The target is an SCP2 domain-containing protein from Candidatus Methanollivieraceae, and the sequence used may be a single domain of it. The site is mostly helical, with a nonpolar patch beside a group of charged side chains.

Target sequence: MPDGLKELLKDAIEEKEVTADDIAREVERIASEDEEIKKEISLTEEMIFNVKIGDTIEIGVKINGDELSVDGISDEPDFFIDISPKILSEMLSGERDVISSLMGGDIVTWREGEVYDASKLNLLVPLMMSFARALKFKI

Starting design, a 90-residue minibinder: MTKEDLLELLRELEEAAKKLKKNPEAKKILEEVIKKVKKMLDNPENAEEAFEFLYGFFGKYPGFQEMARDPFRELREKHKASKKARKKKQ

Backbone model:
């Protein structure tokens, strides 16, 4: 069970001392250990995207073949994912299901005035769902 | 990626649509997508385009994607293998 990542996300929302590197390492650990996530990585098109949670956590994710790596923000991402701390908190508490959040546009993907290749976001959804299942989020 | 691969997934989606009798709006959406993909496949050369369309549809409707998780994963596996085989021949 990936208790470590859920606790880090919870601490990040509460503005406790959590670094982007702490989150990155735990994401990579889960991605290397969970068989469903490993399968979905292998079926996900190569892409680079940045994830922002509130104002304090920013990470860059790269999917390349059978590997998922997490580092700092990329200068040339295909797209951004912005997750509000409120939405993430509700998913962590079980008050909000992941499918409704995806359909409702609660996970914002574009920044006005910037050019992104957002066509790849839909290709990421099966992988996002596999992480949601591993974290035992309400689907 | 072949027309037959996509038709196999569409048969799974047709069965899923039958289970949505108590949700007529969801049933209608799924039936319309099945019909549209079948029409695209009237020309087998459209198989790749039909796959890309269906992939985008599942991204917009993750509830339907979850209903069809295993057969959709199988389709994506066949698609990846097909692209690999074509690349080696070129």
């Amino acid at each position: 069970m990936p208790d470590g990542l859920k606790e880090l996300l919870k601490d990040a929302i509460e503005e406790k001392e959590v670094t982007a590197d702490d989150i990155a390492r735990e994401v990579e650990r889960i991605a290397s250990e969970d068989e469903e996530i490993k399968k979905e990585i292998s079926l996900t098109e190569e892409m680079i995207f940045n994830v922002k949670i509130g104002d304090t956590i920013e990470i860059g994710v790269k999917i390349n073949g059978d590997e998922l790596s997490v580092d700092g923000i990329s200068d040339e991402p295909d797209f951004f994912i912005d997750i509000s701390p409120k939405i993430l908190s509700e998913m962590l508490s079980g008050e909000r299901d992941v499918i409704s959040s995806l359909m409702g546009g609660d996970i914002v993907t574009w920044r006005e005035g910037e050019v992104y290749d957002a066509s790849k976001l839909n290709l990421l959804v099966p992988l996002m769902m596999s992480f949601a299942r591993a974290l035992k989020f309400k689907i | 990626m072949t027309k037959e691969d996509l038709l196999e997934l569409l048969r799974e989606l047709e069965e899923a649509a039958k289970k949505l009798k108590k949700n007529p709006e969801a049933k209608k959406i799924l039936e319309e997508v099945i019909k549209k993909v079948k029409k695209m496949l009237d020309n087998p050369e459209n198989a790749e385009e039909a796959f890309e369309f269906l992939y985008g549809f599942f991204g917009k409707y993750p509830g339907f994607q979850e209903m069809a998780r295993d057969p959709f994963r199988e389709l994506r596996e066949k698609h990846k293998a097909s692209k690999k085989a074509r690349k080696k021949k070129q």

All structures and binding effects here are computed; none has been measured.

The binder initially sets Tyr55, Tyr61, Pro62 and Gln65 against the target's nonpolar residues, while charged side chains along its fourth helix form salt bridges. Each variant makes swaps in the template, meaning the best design so far.

## Variant 1

Would R69W/E77L be a gain or a loss for binding?

Result: A predicted loss. Trp69 escapes the old arginine's like-charge pairing with the target's Arg133 and packs against its Glu40, Pro126 and Arg133. But Leu77 cannot keep the salt bridge to the target's Lys39, and the binder's Tyr55 loses its hydrogen bond to the target's Leu123 backbone. These polar losses may outweigh the added packing.

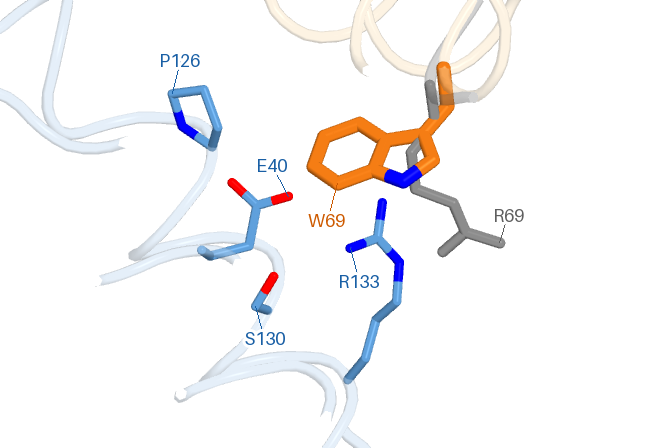
R69W, with the old side chain gray, the new one orange, and the target's Glu40, Pro126, Ser130 and Arg133 blue. Here and below, any dashes link polar atoms that lie close in one sampled model; the discussion ignores those that don't recur across predictions.

## Variant 2

Does G56N/K60E gain or lose affinity relative to the template?

Result: It is predicted to gain affinity. In the binder's third helix, Gly56 only grazes the target's Asn122, whereas Asn56 hydrogen-bonds to it. Position 60 stays at the fringe of the target's Met103 and Asn122 with either charge. The new bond is a plausible cause, though the swaps are not separated. Both enter the template.

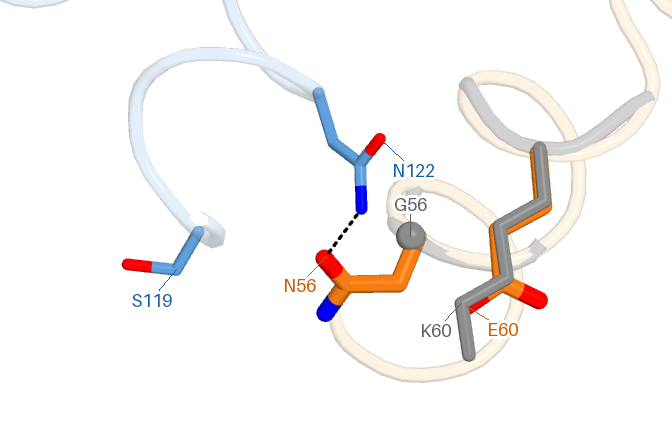
G56N/K60E near the target's Ser119 and Asn122.

## Variant 3

With Y55I/Y61W, would the complex be more or less stable?

Result: Less stable, as modelled. The binder's Tyr55 hydrogen-bonds to the target's Leu123 backbone and packs on Leu123 and Pro126. Shorter and lacking a hydroxyl, Ile55 keeps only the Leu123 packing. Trp61 rests on the target's Met103 as tyrosine did, offering no new partner in compensation.

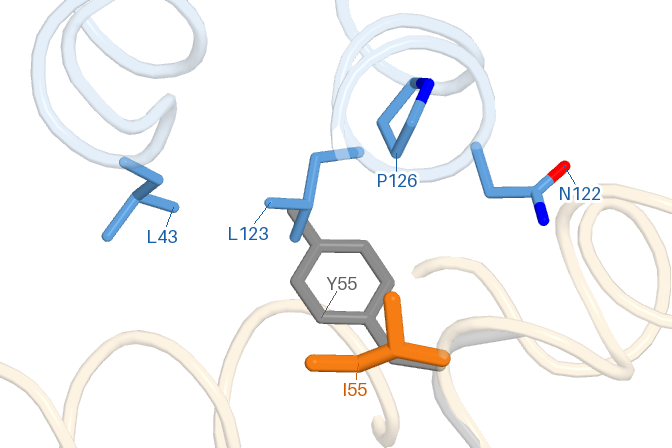
Y55I beside the target's Leu43, Asn122, Leu123 and Pro126.

## Variant 4

What would you expect Y55L/Q65N to do to binding strength?

Result: Probably weaken it greatly. The binder's Leu55 also keeps only the packing on the target's Leu123. Asn65, a carbon shorter than glutamine, now merely brushes the target's Pro126. Both swaps withdraw from that proline, which suggests that covering it matters.

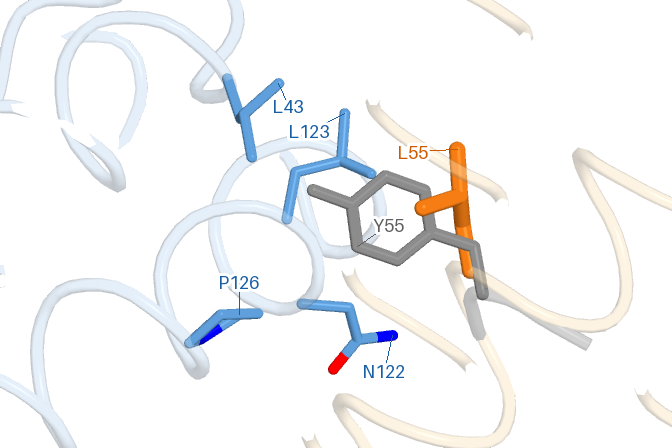
Y55L beside the target's Leu43, Leu123 and Pro126.

## Variant 5

Is the binder improved by E66K/R69A?

Result: It appears not; predicted binding worsens sharply. Lys66 still touches the target's Ile139 but forfeits the salt bridge to its Arg133. Ala69 removes a like-charge pairing with Arg133, yet also gives up packing there and a salt bridge that Arg69 makes to the target's Glu36 in this template. The binder's Tyr61 and Pro62 lose some nonpolar contact too.

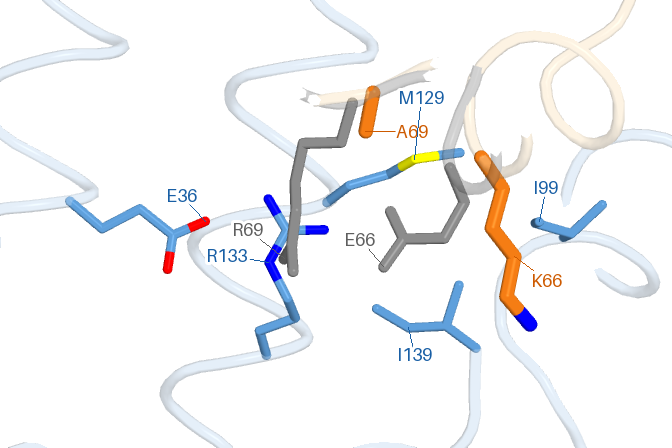
E66K/R69A near the target's Glu36, Arg133 and Ile139.

## Variant 6

What is the expected binding consequence of I29L/Y55D?

Result: Decline, and a steep one. The variant cannot be placed reliably, so its contacts are unknown. The binder's Ile29 has no steady hold on the target, so suspicion falls on Asp55, a short, charged residue where a ring lay against the target's Leu123 and Pro126.

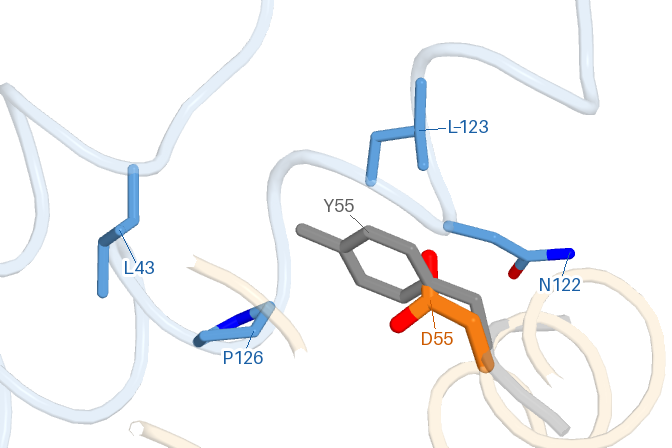
Y55D overlaid on the earlier design's pose, near the target's Leu123 and Pro126.

## Variant 7

Is E60F/G63Y likely to be a gain or a loss?

Result: A large predicted loss. Both binder positions go from glancing contact to packing, Phe60 on the target's Asn122 and Tyr63 on its Ile99. Meanwhile, the binder's Pro62 loses Ile99. The rings may crowd a close-fitting region, though the contacts do not explain so large a drop.

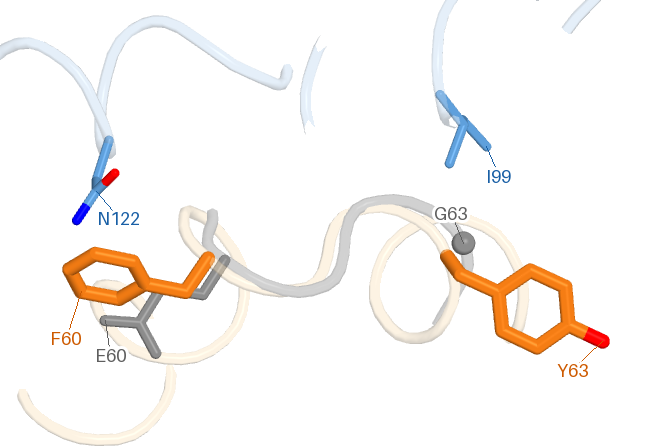
E60F/G63Y against the target's Ile99 and Asn122.

## Variant 8

Would Y55F/R76E raise or lower affinity?

Result: Predicted affinity falls far, and no dependable pose emerges. Phe55 lacks the hydroxyl for tyrosine's hydrogen bond. The binder's Arg76 pairs with the target's Glu40 and lies along its Leu43 and Pro126, so a glutamate there would face a like charge. Either swap could be responsible.

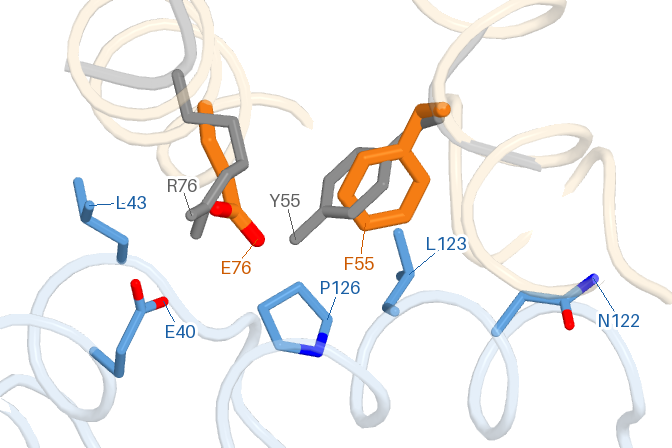
Y55F/R76E overlaid on the earlier design's pose, near the target's Glu40, Leu43, Leu123 and Pro126.

## Variant 9

If F72A/E77R goes into the binder, is the complex more or less stable?

Result: Much less stable in the prediction. Arg77 keeps the packing on the target's Leu43 but loses the bridge to its Lys39. Ala72 drops a faint touch on the target's Pro126. Although the binder's Pro62 and Glu66 gain contacts, its Tyr55 loses its packing and Asn56 its hydrogen bond, so Phe72 may help hold the helices in position.

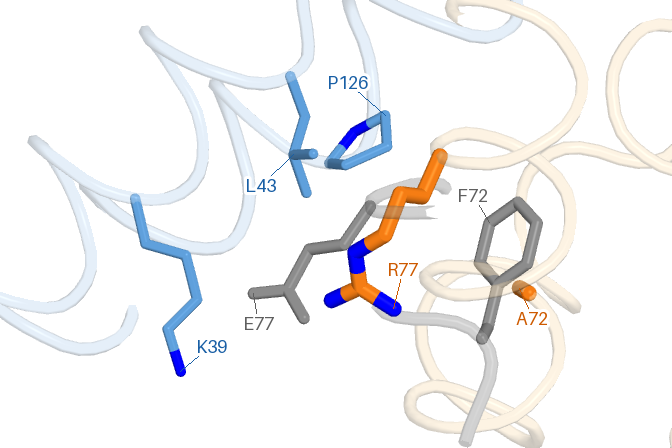
F72A/E77R near the target's Lys39, Leu43 and Pro126.

## Variant 10

What might E60V/E77Q do to the strength of binding, if anything?

Result: Probably weaken it considerably. Val60 remains as peripheral as glutamate. Gln77 preserves the shape that packs on the target's Leu43, but not the charge that pairs with its Lys39. The binder's Arg73 now sits close to that lysine, and its Tyr55 slips off the target's Pro126. Glu77 may therefore also buffer neighbouring positive charges.

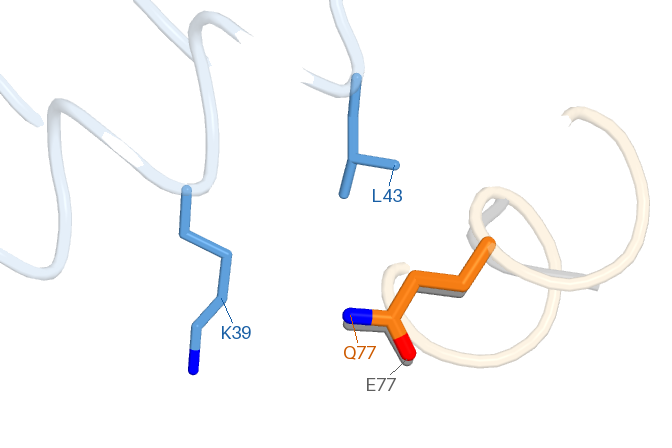
E77Q beside the target's Lys39 and Leu43.

## Variant 11

Does E60Q/P62L improve the binder?

Result: It appears not; modelled binding is far worse, with no trustworthy pose. The binder's Pro62 starts the fourth helix and nestles against the target's Ile99, Leu102 and Met103. Leucine is also nonpolar but lacks that compact, rigid ring, which may spoil the fit. A contribution from Gln60 cannot be excluded.

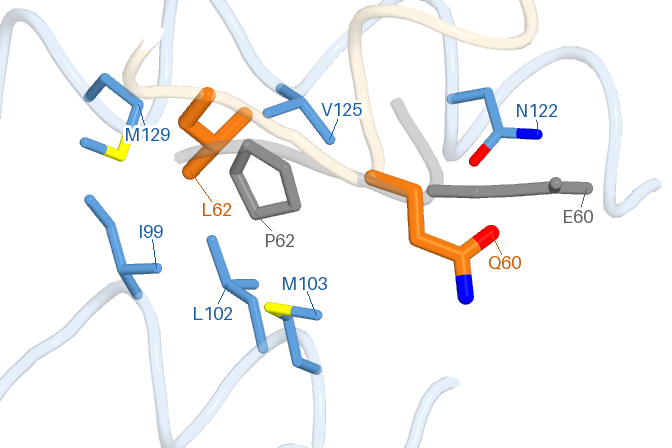
E60Q/P62L overlaid on the earlier design's pose, near the target's Ile99, Leu102, Met103 and Asn122.

## Variant 12

Which word describes the predicted effect of Y55W/R76F on binding?

Result: Decline, a severe one, and the binder's placement is again uncertain. Trp55 is bulkier than tyrosine and holds its hydrogen-bond donor elsewhere, while Phe76 cannot form a salt bridge with the target's Glu40. Large nonpolar surfaces seem a poor substitute for these polar contacts.

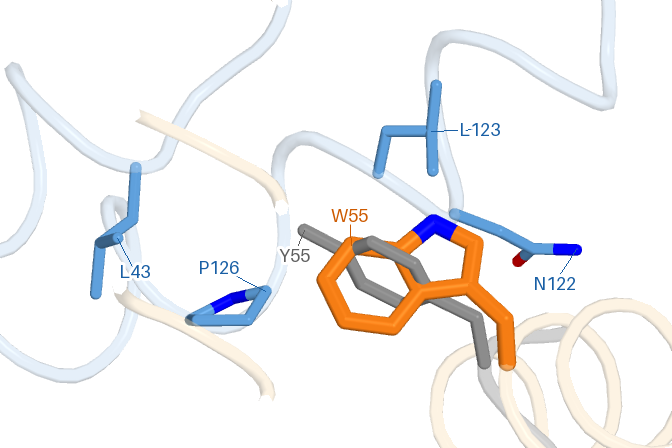
Y55W overlaid on the earlier design's pose, near the target's Leu43, Leu123 and Pro126.

## Variant 13

Would binding gain or lose from N56G/G63A?

Result: A computed loss. Returning the binder's position 56 to glycine removes the hydrogen bond to the target's Asn122, and Ala63 only skims its Ile99 and Met103. This supports a role for Asn56 without isolating it.

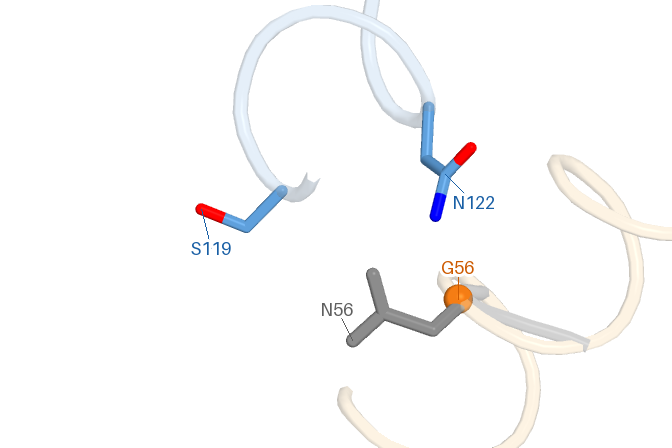
N56G near the target's Ser119 and Asn122.

## Variant 14

How does the affinity of G63M/Q65Y compare with the template's?

Result: It gains predicted affinity. Met63 packs on the target's Met103, which glycine does not reach. Tyr65 keeps glutamine's contact with the target's Pro126 and adds Met129. The binder's Pro62 also picks up the target's Val125, and its Glu66 the target's Ile99 and Met129. A flexible methionine and a flat ring plausibly cover the nonpolar patch more fully, though neither can take sole credit. Both enter the template.

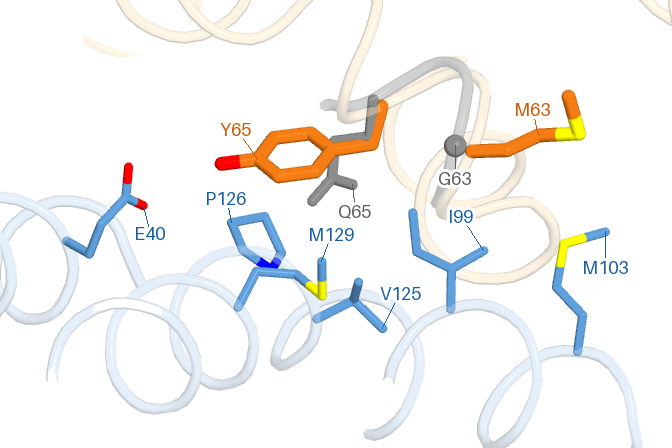
G63M/Q65Y among the target's Ile99, Met103, Val125, Pro126 and Met129.

## Variant 15

Would K27Q/K36E make the complex more or less stable?

Result: About equally stable, as modelled. Both positions lie in the binder's second helix, without steady target contact before or after, which probably explains why their charges matter little. The template is kept.

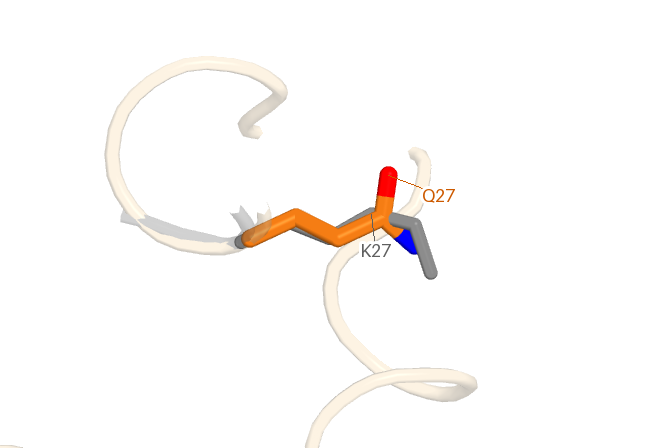
K27Q, with no target residue near enough to be drawn.

## Variant 16

What should we expect of binding strength with G59A/E66R?

Result: It probably weakens a great deal. Ala59 turns glycine's light touch on the target's Asn122 and Val125 into packing. Arg66, however, keeps only the target's Ile139, losing Ile99, Met129 and the salt bridge to Arg133. The binder's Arg69 also leaves that arginine. As with Lys66, charge reversal is the likely problem, although Ala59 could add crowding.

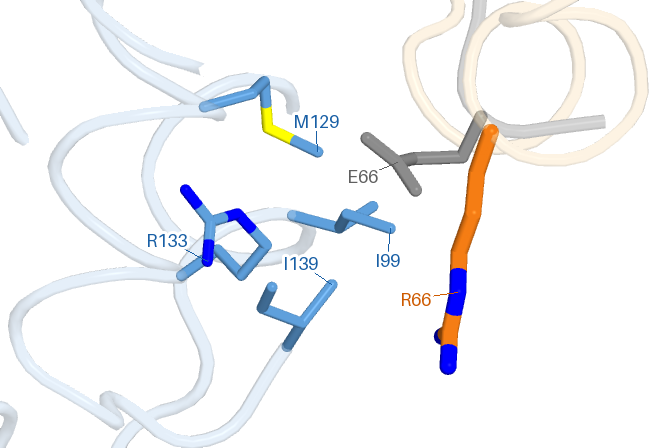
E66R near the target's Ile99, Met129, Arg133 and Ile139.

## Variant 17

Is V33A/D70E an improvement?

Result: It appears not; predicted binding is essentially unchanged. Neither the binder's position 33, in the second helix, nor position 70, in the fourth, steadily touches the target with either residue. The template is kept.

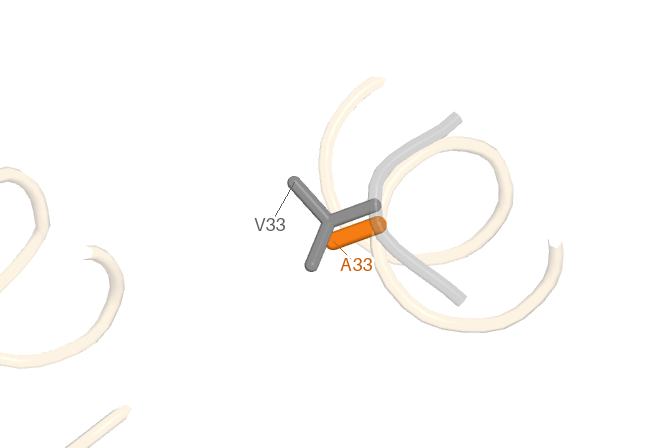
V33A, with no target residue close enough to show.

## Variant 18

What verdict would you predict for binding with N56R/F58Q?

Result: Decline, by a wide margin. Arg56 loses the hydrogen bond to the target's Asn122. Gln58, replacing a phenylalanine that only grazes the target's Val125, bonds to the Asn122 backbone and packs on Pro126. New salt bridges form elsewhere, but the binder's Tyr55, Tyr65 and Glu66 all lose nonpolar contacts. Phe58 may support that packing from within the binder.

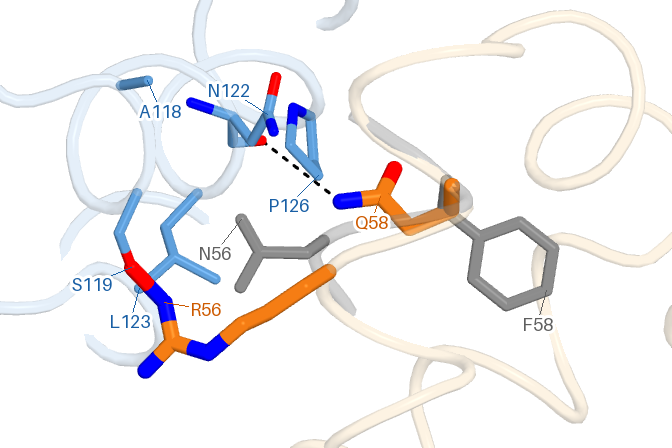
N56R/F58Q near the target's Ser119, Asn122, Leu123 and Pro126.

## What the target wants

The best design is variant 14, carrying G56N/K60E/G63M/Q65Y. Its predicted binding is far better than the starting design's, and its interface is modelled with confidence.

Final sequence: MTKEDLLELLRELEEAAKKLKKNPEAKKILEEVIKKVKKMLDNPENAEEAFEFLYNFFGEYPMFYEMARDPFRELREKHKASKKARKKKQ

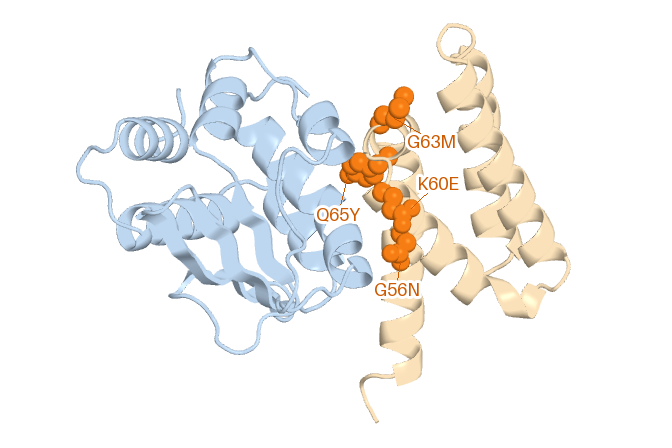
The final complex, with the target pale blue, the binder pale orange and the side chains changed from the start as orange spheres.

Because the swaps come in pairs, preferences at single positions are inferences. Over the target's nonpolar patch, the predictions favor close-fitting side chains: Tyr61 and Met63 on Met103, Pro62 against Ile99, Leu102, Met103 and Val125, and Tyr65 on Pro126 and Met129.

Nearby, they favor the binder's Asn56 bonding to the target's Asn122, and tyrosine at 55. That tyrosine packs on the target's Leu123 and Pro126, and in the final model its hydrogen bond goes to the backbone of the target's Leu43 instead of Leu123.

Along the binder's fourth helix, they favor complementary charges: Glu66 for the target's Arg133, Arg73 for its Glu36 and Glu40, Arg76 for its Glu40, Glu77 for its Lys39, and Lys80 for its Asp66. The swaps leave the binder's positions 73 and 80 untested.

The predictions argue against replacing the binder's Tyr55 or Pro62, reversing or removing the charges at 66, 76 and 77, adding rings at 60 and 63 together, or assuming that its lightly touching Phe58 and Phe72 are expendable. Extra contacts do not appear to pay when they displace these anchors.